Mutations in a nanobody designed against a Joostella CAP domain-containing protein

The target is a CAP domain-containing protein from Joostella, with the sequence: MKSYLYFLSLMLFLSVVSCGNDNIEDEMQQEELTIAVNEGLEQQVIQEVNKFRVSKGLNALAYSEDAYQYAEAQTHYMIRTGSLNHDSFDERASSLSKSTNAIKVAENVAKGYTTAKDVVEGWILSEGHYINLVGSYSHTAVSVAQNSEGVLYYTQIFIKDQIK

The starting nanobody, numbered sequentially along its chain, is: QVQLQESGGGLVQPGGSLRLSCAASGSISGFLELGWYRQPPGKQREWVATILRNGGTVYADSVKGRFAISRDNAKNTVYLQMNDLKPEDTAVYYCNAYLSESQSWGQGTQVTVSS

Predicted starting complex, target first:
Amino acid sequence: MKSYLYFLSLMLFLSVVSCGNDNIEDEMQQEELTIAVNEGLEQQVIQEVNKFRVSKGLNALAYSEDAYQYAEAQTHYMIRTGSLNHDSFDERASSLSKSTNAIKVAENVAKGYTTAKDVVEGWILSEGHYINLVGSYSHTAVSVAQNSEGVLYYTQIFIKDQIK
Amino acid sequence: QVQLQESGGGLVQPGGSLRLSCAASGSISGFLELGWYRQPPGKQREWVATILRNGGTVYADSVKGRFAISRDNAKNTVYLQMNDLKPEDTAVYYCNAYLSESQSWGQGTQVTVSS
Repeated sequence: MKSYLYFLSLMLFLSVVSCGNDNIEDEMQQEELTIAVNEGLEQQVIQEVNKFRVSKGLNALAYSEDAYQYAEAQTHYMIRTGSLNHDSFDERASSLSKSTNAIKVAENVAKGYTTAKDVVEGWILSEGHYINLVGSYSHTAVSVAQNSEGVLYYTQIFIKDQIK
Repeated sequence: QVQLQESGGGLVQPGGSLRLSCAASGSISGFLELGWYRQPPGKQREWVATILRNGGTVYADSVKGRFAISRDNAKNTVYLQMNDLKPEDTAVYYCNAYLSESQSWGQGTQVTVSS
């Protein structure tokens, strides 16, 4: 009876440790779920900003894949440095202007909010962020990522196409 | 629902001034923002100026330095002082009060700047 119990305990322990494929698969599935939630928040922030803009009689902003690349880089940069900032914004704006012919570029950042509604309301209450929410723009992108502690960081880039 | 009524519009020559008023039927002190929008002839409505609950003011580039938004909470009134008016300022001007997903609009007042 004791030997059987030790054998069962050892088999369960070895099975948990030896079945690394199940642990690896679980970690990969959790990572995929985290990515999907972050991508859902990216969409929801754009939707909340557009709901606010349309309610004010302003144009909805279209998605920009080009702006997304720079928003993503800025979000990950802020996670690495652990602070909100606009470091190298002039370089991002210049590069976007060249690749998209944008004539105007702006940027909003945030951290610590857990819903799209709350981050957008936070921007509404801030002078520097509010002006971008109601500004004369045509396209936008949002990047959301979390740091190792689960804190969410947000970057939204706004661009205006060449005036026609 | 707070009701808003604009007044103070009219015909003015370029370089002139007007002061718009927006009277509210109830308290304005609790709104996240109070603002002015305008619709030029044949164009989409555009943002002009906002005063936030904390007292901060923000302006569209086209009016910065010429327009000033203010409020009087005791009178439940929002003001837009418009100086150095230009023909492109011709529009119907609307007052807006916003609290989260709830907002009120006035019916508008016409401003015409004629050269």

Every structure and effect described here is a computational prediction rather than a measurement.

The first mutant is Y98E, which replaces a CDR3 tyrosine resting against the target's F52 and K56. It ranks worse than the starting sequence and yields no reliable pose. Glutamate might have paired with K56, but losing the aromatic contact perhaps costs more.

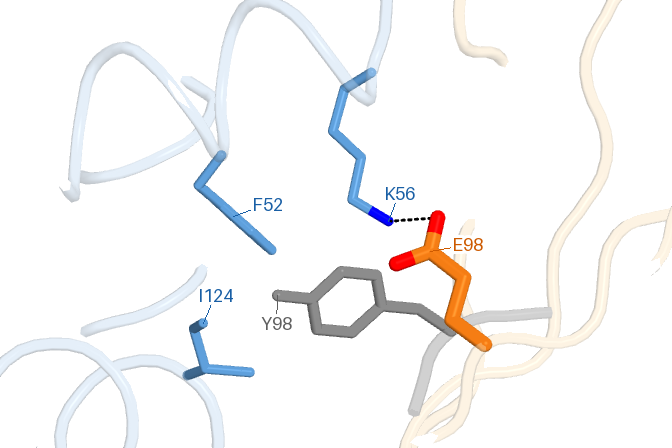
Y98E near the target's F52, K56 and I124, with the old side chain in gray, the new one in orange and target residues in blue. The close-ups each come from a single predicted structure, whose polar contacts are dashed; the text goes by what most predictions agree on, which may be fewer bonds.

V58P alters a CDR2 valine that lies against the target's E127 and Y130. The mutant ranks better and becomes the parent sequence. Proline keeps those contacts and reaches the target's I131, so its compact, rigid ring probably suits this helical surface. Elsewhere, binder Y37 gains the target's L58, while binder Y98 leaves target F52 and binder E101 moves away from target E48 and K51.

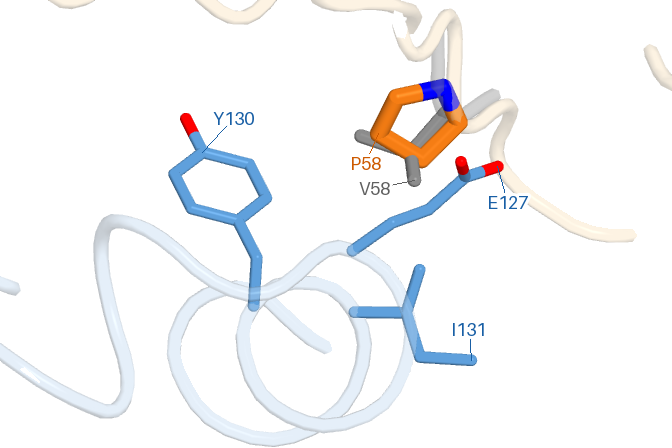
V58P with the target's E127, Y130 and I131.

E33D/P58E changes that proline together with a CDR1 glutamate that touches the target's F52, salt-bridges to K56 and hydrogen-bonds to Y130. It underperforms badly in silico, with no dependable pose. Aspartate may be too short to serve both polar partners, or the new glutamate may be repelled by target E127.

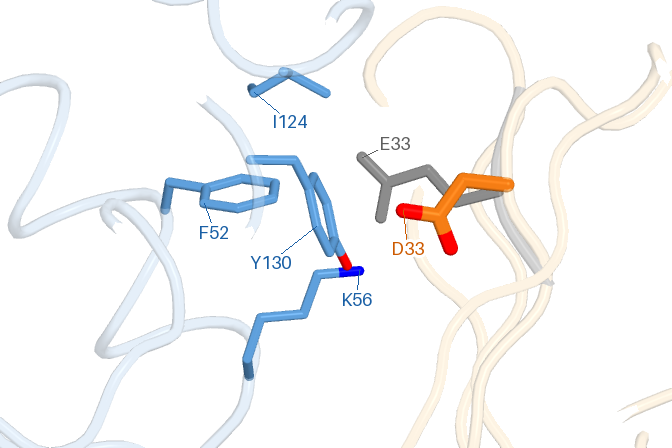
E33D overlaid on the parent's pose, with the target's F52, K56 and Y130.

In L52K, lysine replaces a CDR2 leucine packed against the target's E127 and Y130. This mutant ranks worse. The lysine retains Y130 and hydrogen-bonds to the backbone of target I124, but it loses E127 instead of forming a salt bridge. Leucine's nonpolar packing seems the more useful contribution.

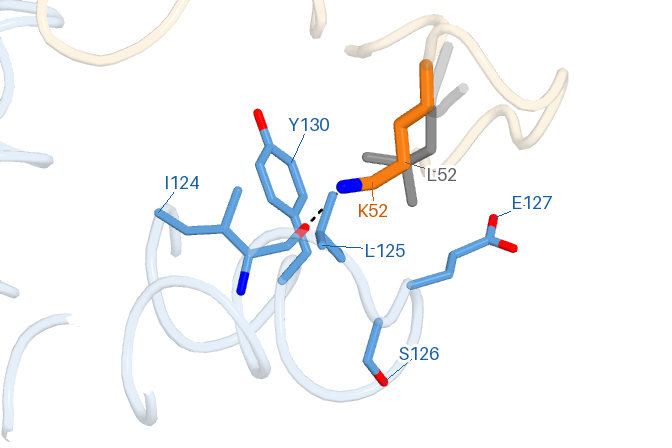
L52K with the target's I124, E127 and Y130.

Y98R/Q103E changes two CDR3 residues: a tyrosine that now only grazes the target's K56, and a glutamine that packs against and hydrogen-bonds to its S55 and K56. The mutant outperforms the parent sequence by a wide margin and replaces it. R98 forms a salt bridge with target E121, despite lying near the like charge of K56, and E103 forms one with K56 while keeping the bond to S55. Better charge pairing is the likely cause, though this comparison cannot apportion the gain.

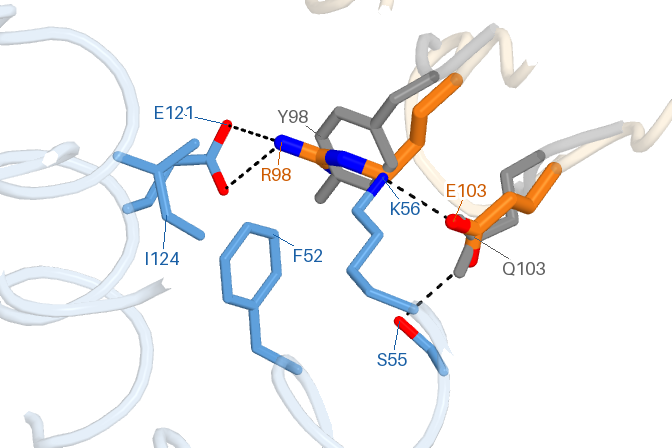
Y98R/Q103E with the target's S55, K56 and E121.

L52F/R98D replaces the leucine on the target's E127 and Y130 and the arginine paired with its E121. The result ranks far worse. The phenylalanine keeps the leucine's partners, while the aspartate trades E121 for K56. Binder E101 also loses its salt bridge to target K117, and binder E103 its bond to target S55. Disrupted CDR3 pairing may be responsible, but so may the bulkier ring.

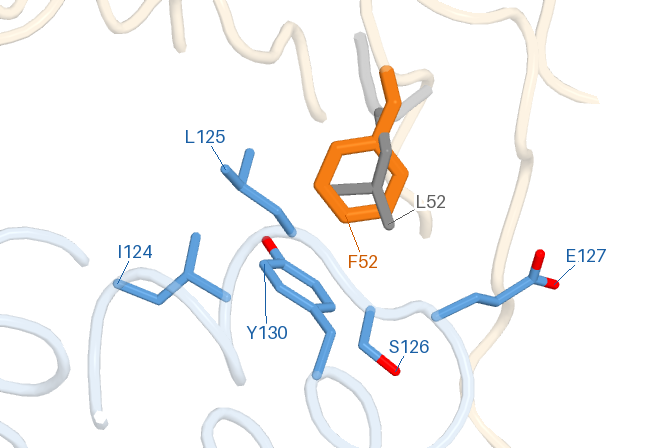
L52F with the target's L125, E127 and Y130.

L52I swaps the same leucine, against target E127 and Y130, for its isomer. It underperforms in silico, although isoleucine keeps both contacts and adds target L125. The framework shifts, with binder Y37 and W47 gaining hydrogen bonds to target K56 but losing target L58 and I131, respectively. Branching nearer the backbone may seat the nanobody less well.

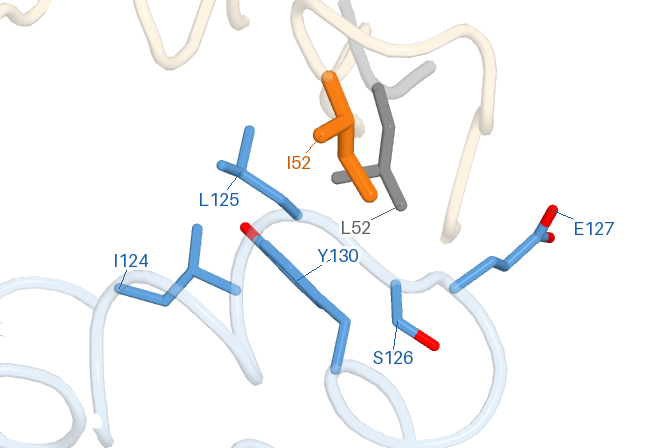
L52I with the target's L125, E127 and Y130.

P58V/E101S restores valine where proline touches the target's E127, Y130 and I131, and removes the CDR3 glutamate paired with its K117. This mutant ranks far worse. Valine no longer meets E127, and serine scarcely reaches K117. The earlier preference for proline suggests that the reversion contributes, and the broken salt bridge may add to the loss.

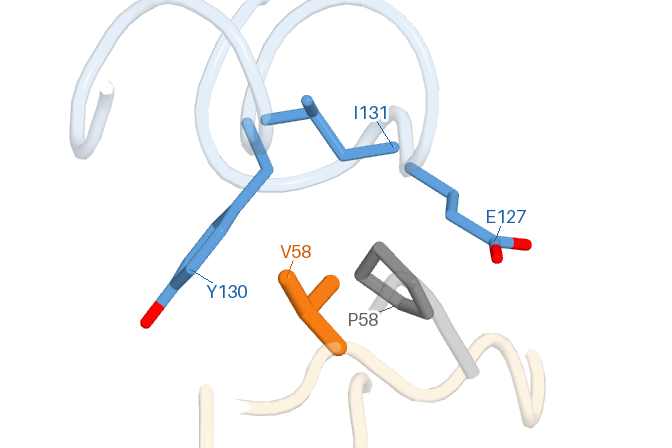
P58V with the target's E127, Y130 and I131.

T57K changes a CDR2 threonine that only brushes the target's E127. It ranks better and is carried forward as the parent sequence. The lysine is just as peripheral, so direct contacts do not explain the gain, although longer-range attraction to E127 is possible.

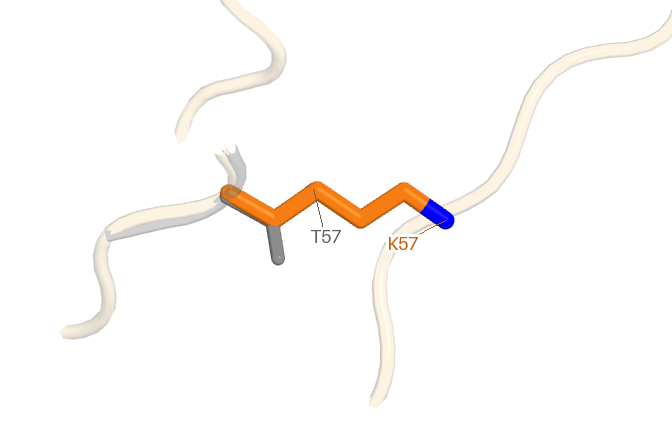
T57K, with no target residue close enough to be drawn.

T50I/N96D replaces two hydrogen-bonding residues, the CDR2 threonine against the target's Y130 and the CDR3 asparagine at its K56. The mutant underperforms by a large margin. Aspartate gains a salt bridge with K56, but isoleucine can only pack against Y130, which now bonds to binder Y37 and leaves binder P58. The lost hydroxyl may matter, as may crowding another acid around K56.

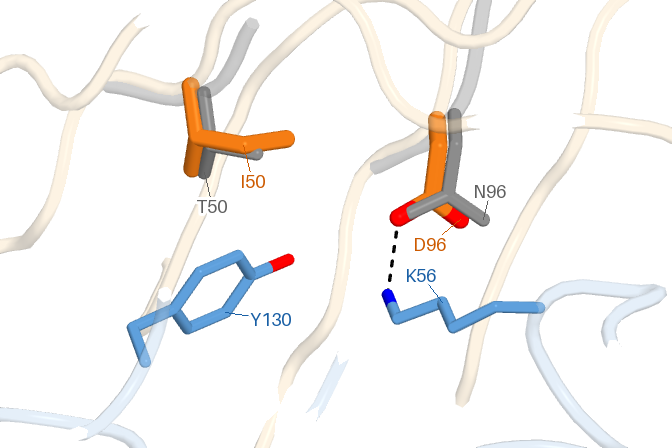
T50I/N96D with the target's K56 and Y130.

N54F/P58Y puts aromatic rings in place of a CDR2 asparagine bonded to the backbone of target L125 and the proline on target E127, Y130 and I131. It ranks far worse, and no trustworthy pose emerges. Phenylalanine cannot make the asparagine's bond, and either ring could be too large for its site.

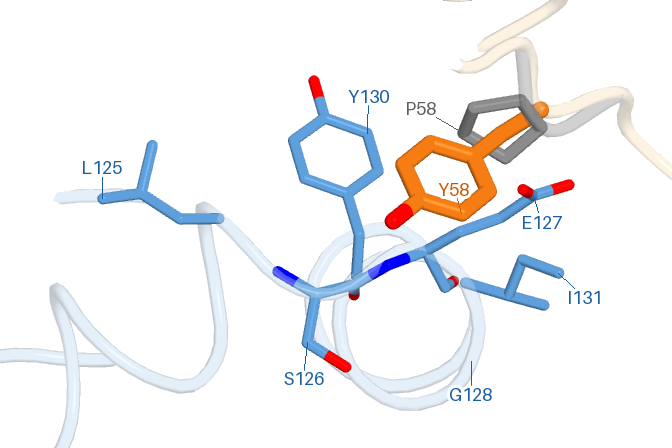
P58Y overlaid on the parent's pose, with the target's E127, Y130 and I131.

N96R alone replaces the asparagine that hydrogen-bonds to the target's K56. The mutant falls far below the parent sequence in silico. Arginine sets a positive charge beside that lysine, and binder E33 loses its packing on target F52 and Y130. Repulsion and added bulk probably unsettle the center of the interface.

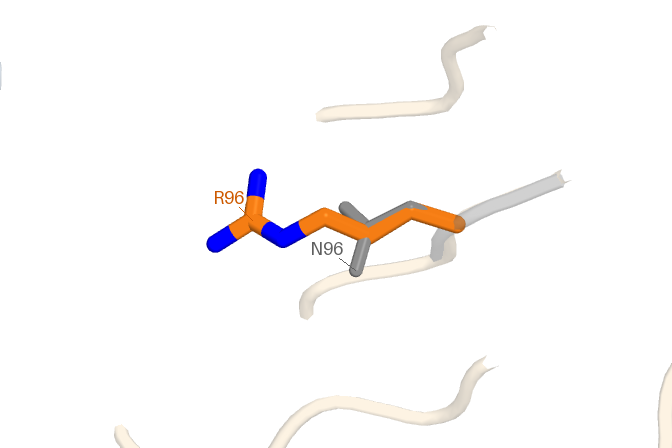
N96R, with the parent overlaid on the mutant's pose and no target residue close enough to be drawn.

E33W/T50I changes the glutamate that links the target's K56 and Y130, along with the threonine that also bonds to Y130. It ranks far worse and has no credible pose. Losing both polar side chains is a plausible cause, as is tryptophan's size, and the two mutations cannot be separated.

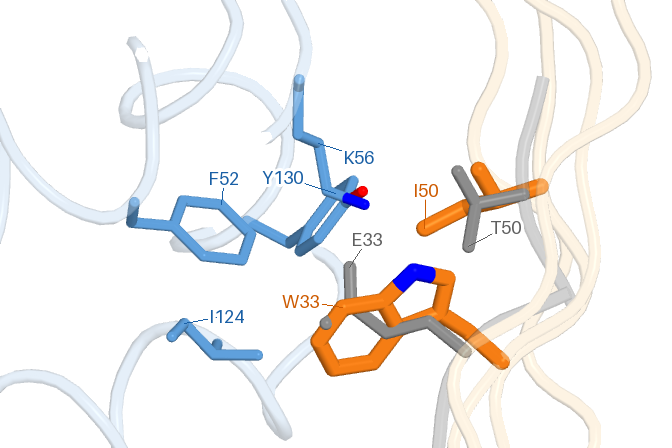
E33W/T50I with the target's F52, K56 and Y130.

R98K keeps the positive charge of the arginine that pairs with the target's E121 near K56. It underperforms heavily in silico. Lysine makes no bridge to E121, and the one between binder E101 and target K117 disappears too. Charge alone is evidently insufficient, and arginine's reach and broad guanidinium group probably matter.

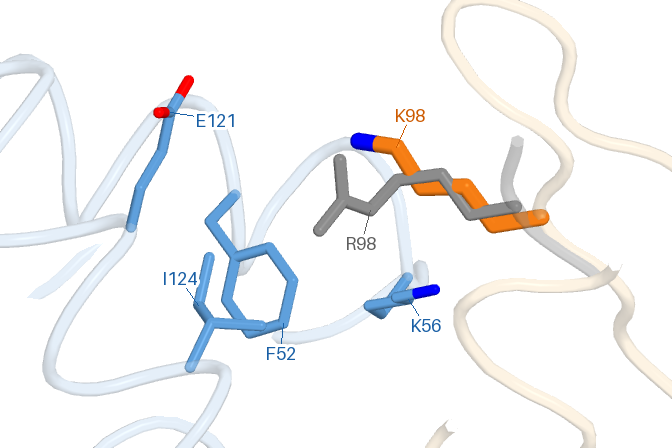
R98K with the target's K56 and E121.

T50L replaces only the threonine that packs against and hydrogen-bonds to the target's Y130. This mutant ranks far worse. Leucine keeps the packing without the bond, binder W47 loses Y130, and binder N54 loses the backbone of target L125. As with isoleucine, Y130 bonds to binder Y37 instead, suggesting that a small hydroxyl side chain holds this region in register.

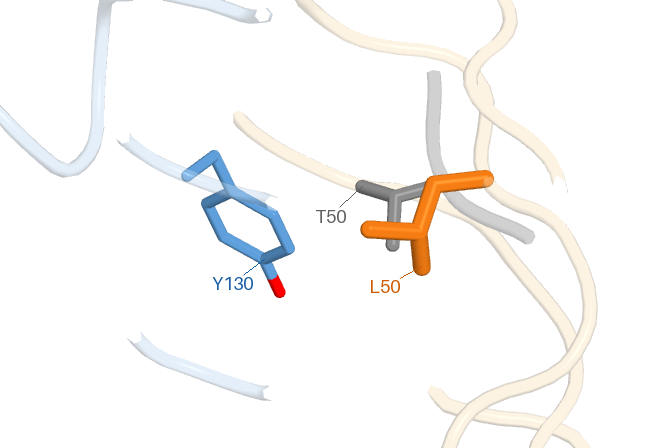
T50L with the target's Y130.

R98H substitutes histidine for the arginine bridged to the target's E121. It ranks worse. Shorter and mostly neutral, histidine only skims the target's F52 and K56, and the missing bridge to E121 again offers the simplest explanation.

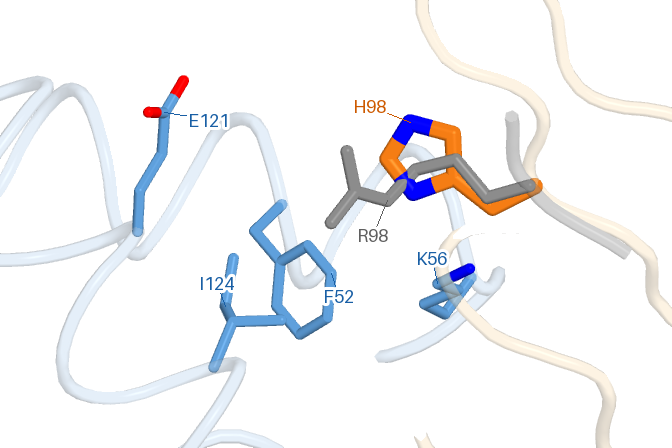
R98H with the target's F52, K56 and E121.

The best design overall carries T57K/P58 in CDR2 and R98/E103 in CDR3, that is, the mutations T57K/V58P/Y98R/Q103E. It ranks far better than the starting nanobody, and its interface is predicted with confidence.

Its sequence is: QVQLQESGGGLVQPGGSLRLSCAASGSISGFLELGWYRQPPGKQREWVATILRNGGKPYADSVKGRFAISRDNAKNTVYLQMNDLKPEDTAVYYCNARLSESESWGQGTQVTVSS

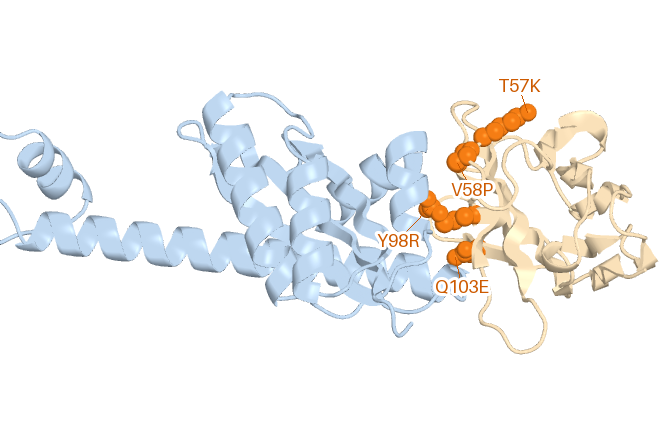
The final complex, with the target in pale blue, the binder in pale orange and the mutated side chains as orange spheres.

The predictions favor a binder organized around the target's K56 and Y130. At K56, the favored partners are glutamates at binder positions 33 and 103 and a neutral asparagine at 96, with framework Y37 and W105 packing alongside. At Y130, they are hydrogen bonds from binder E33 and T50, surrounded by binder W47, L52 and P58, which between them also cover target E127, I131 and V134. Toward the edge, the predictions favor arginine specifically at binder position 98 for target E121, and glutamate at 101 for target K117. Lysine at binder position 57 helps without a clear contact.

The changes to avoid, by the same predictions, are a larger nonpolar residue at binder position 50, arginine at 96, and substitutes for leucine at 52 or arginine at 98, even chemically similar ones. Replacing E33, or putting acidic or aromatic residues at binder position 58, also appears unfavorable, although that evidence comes only from double mutants.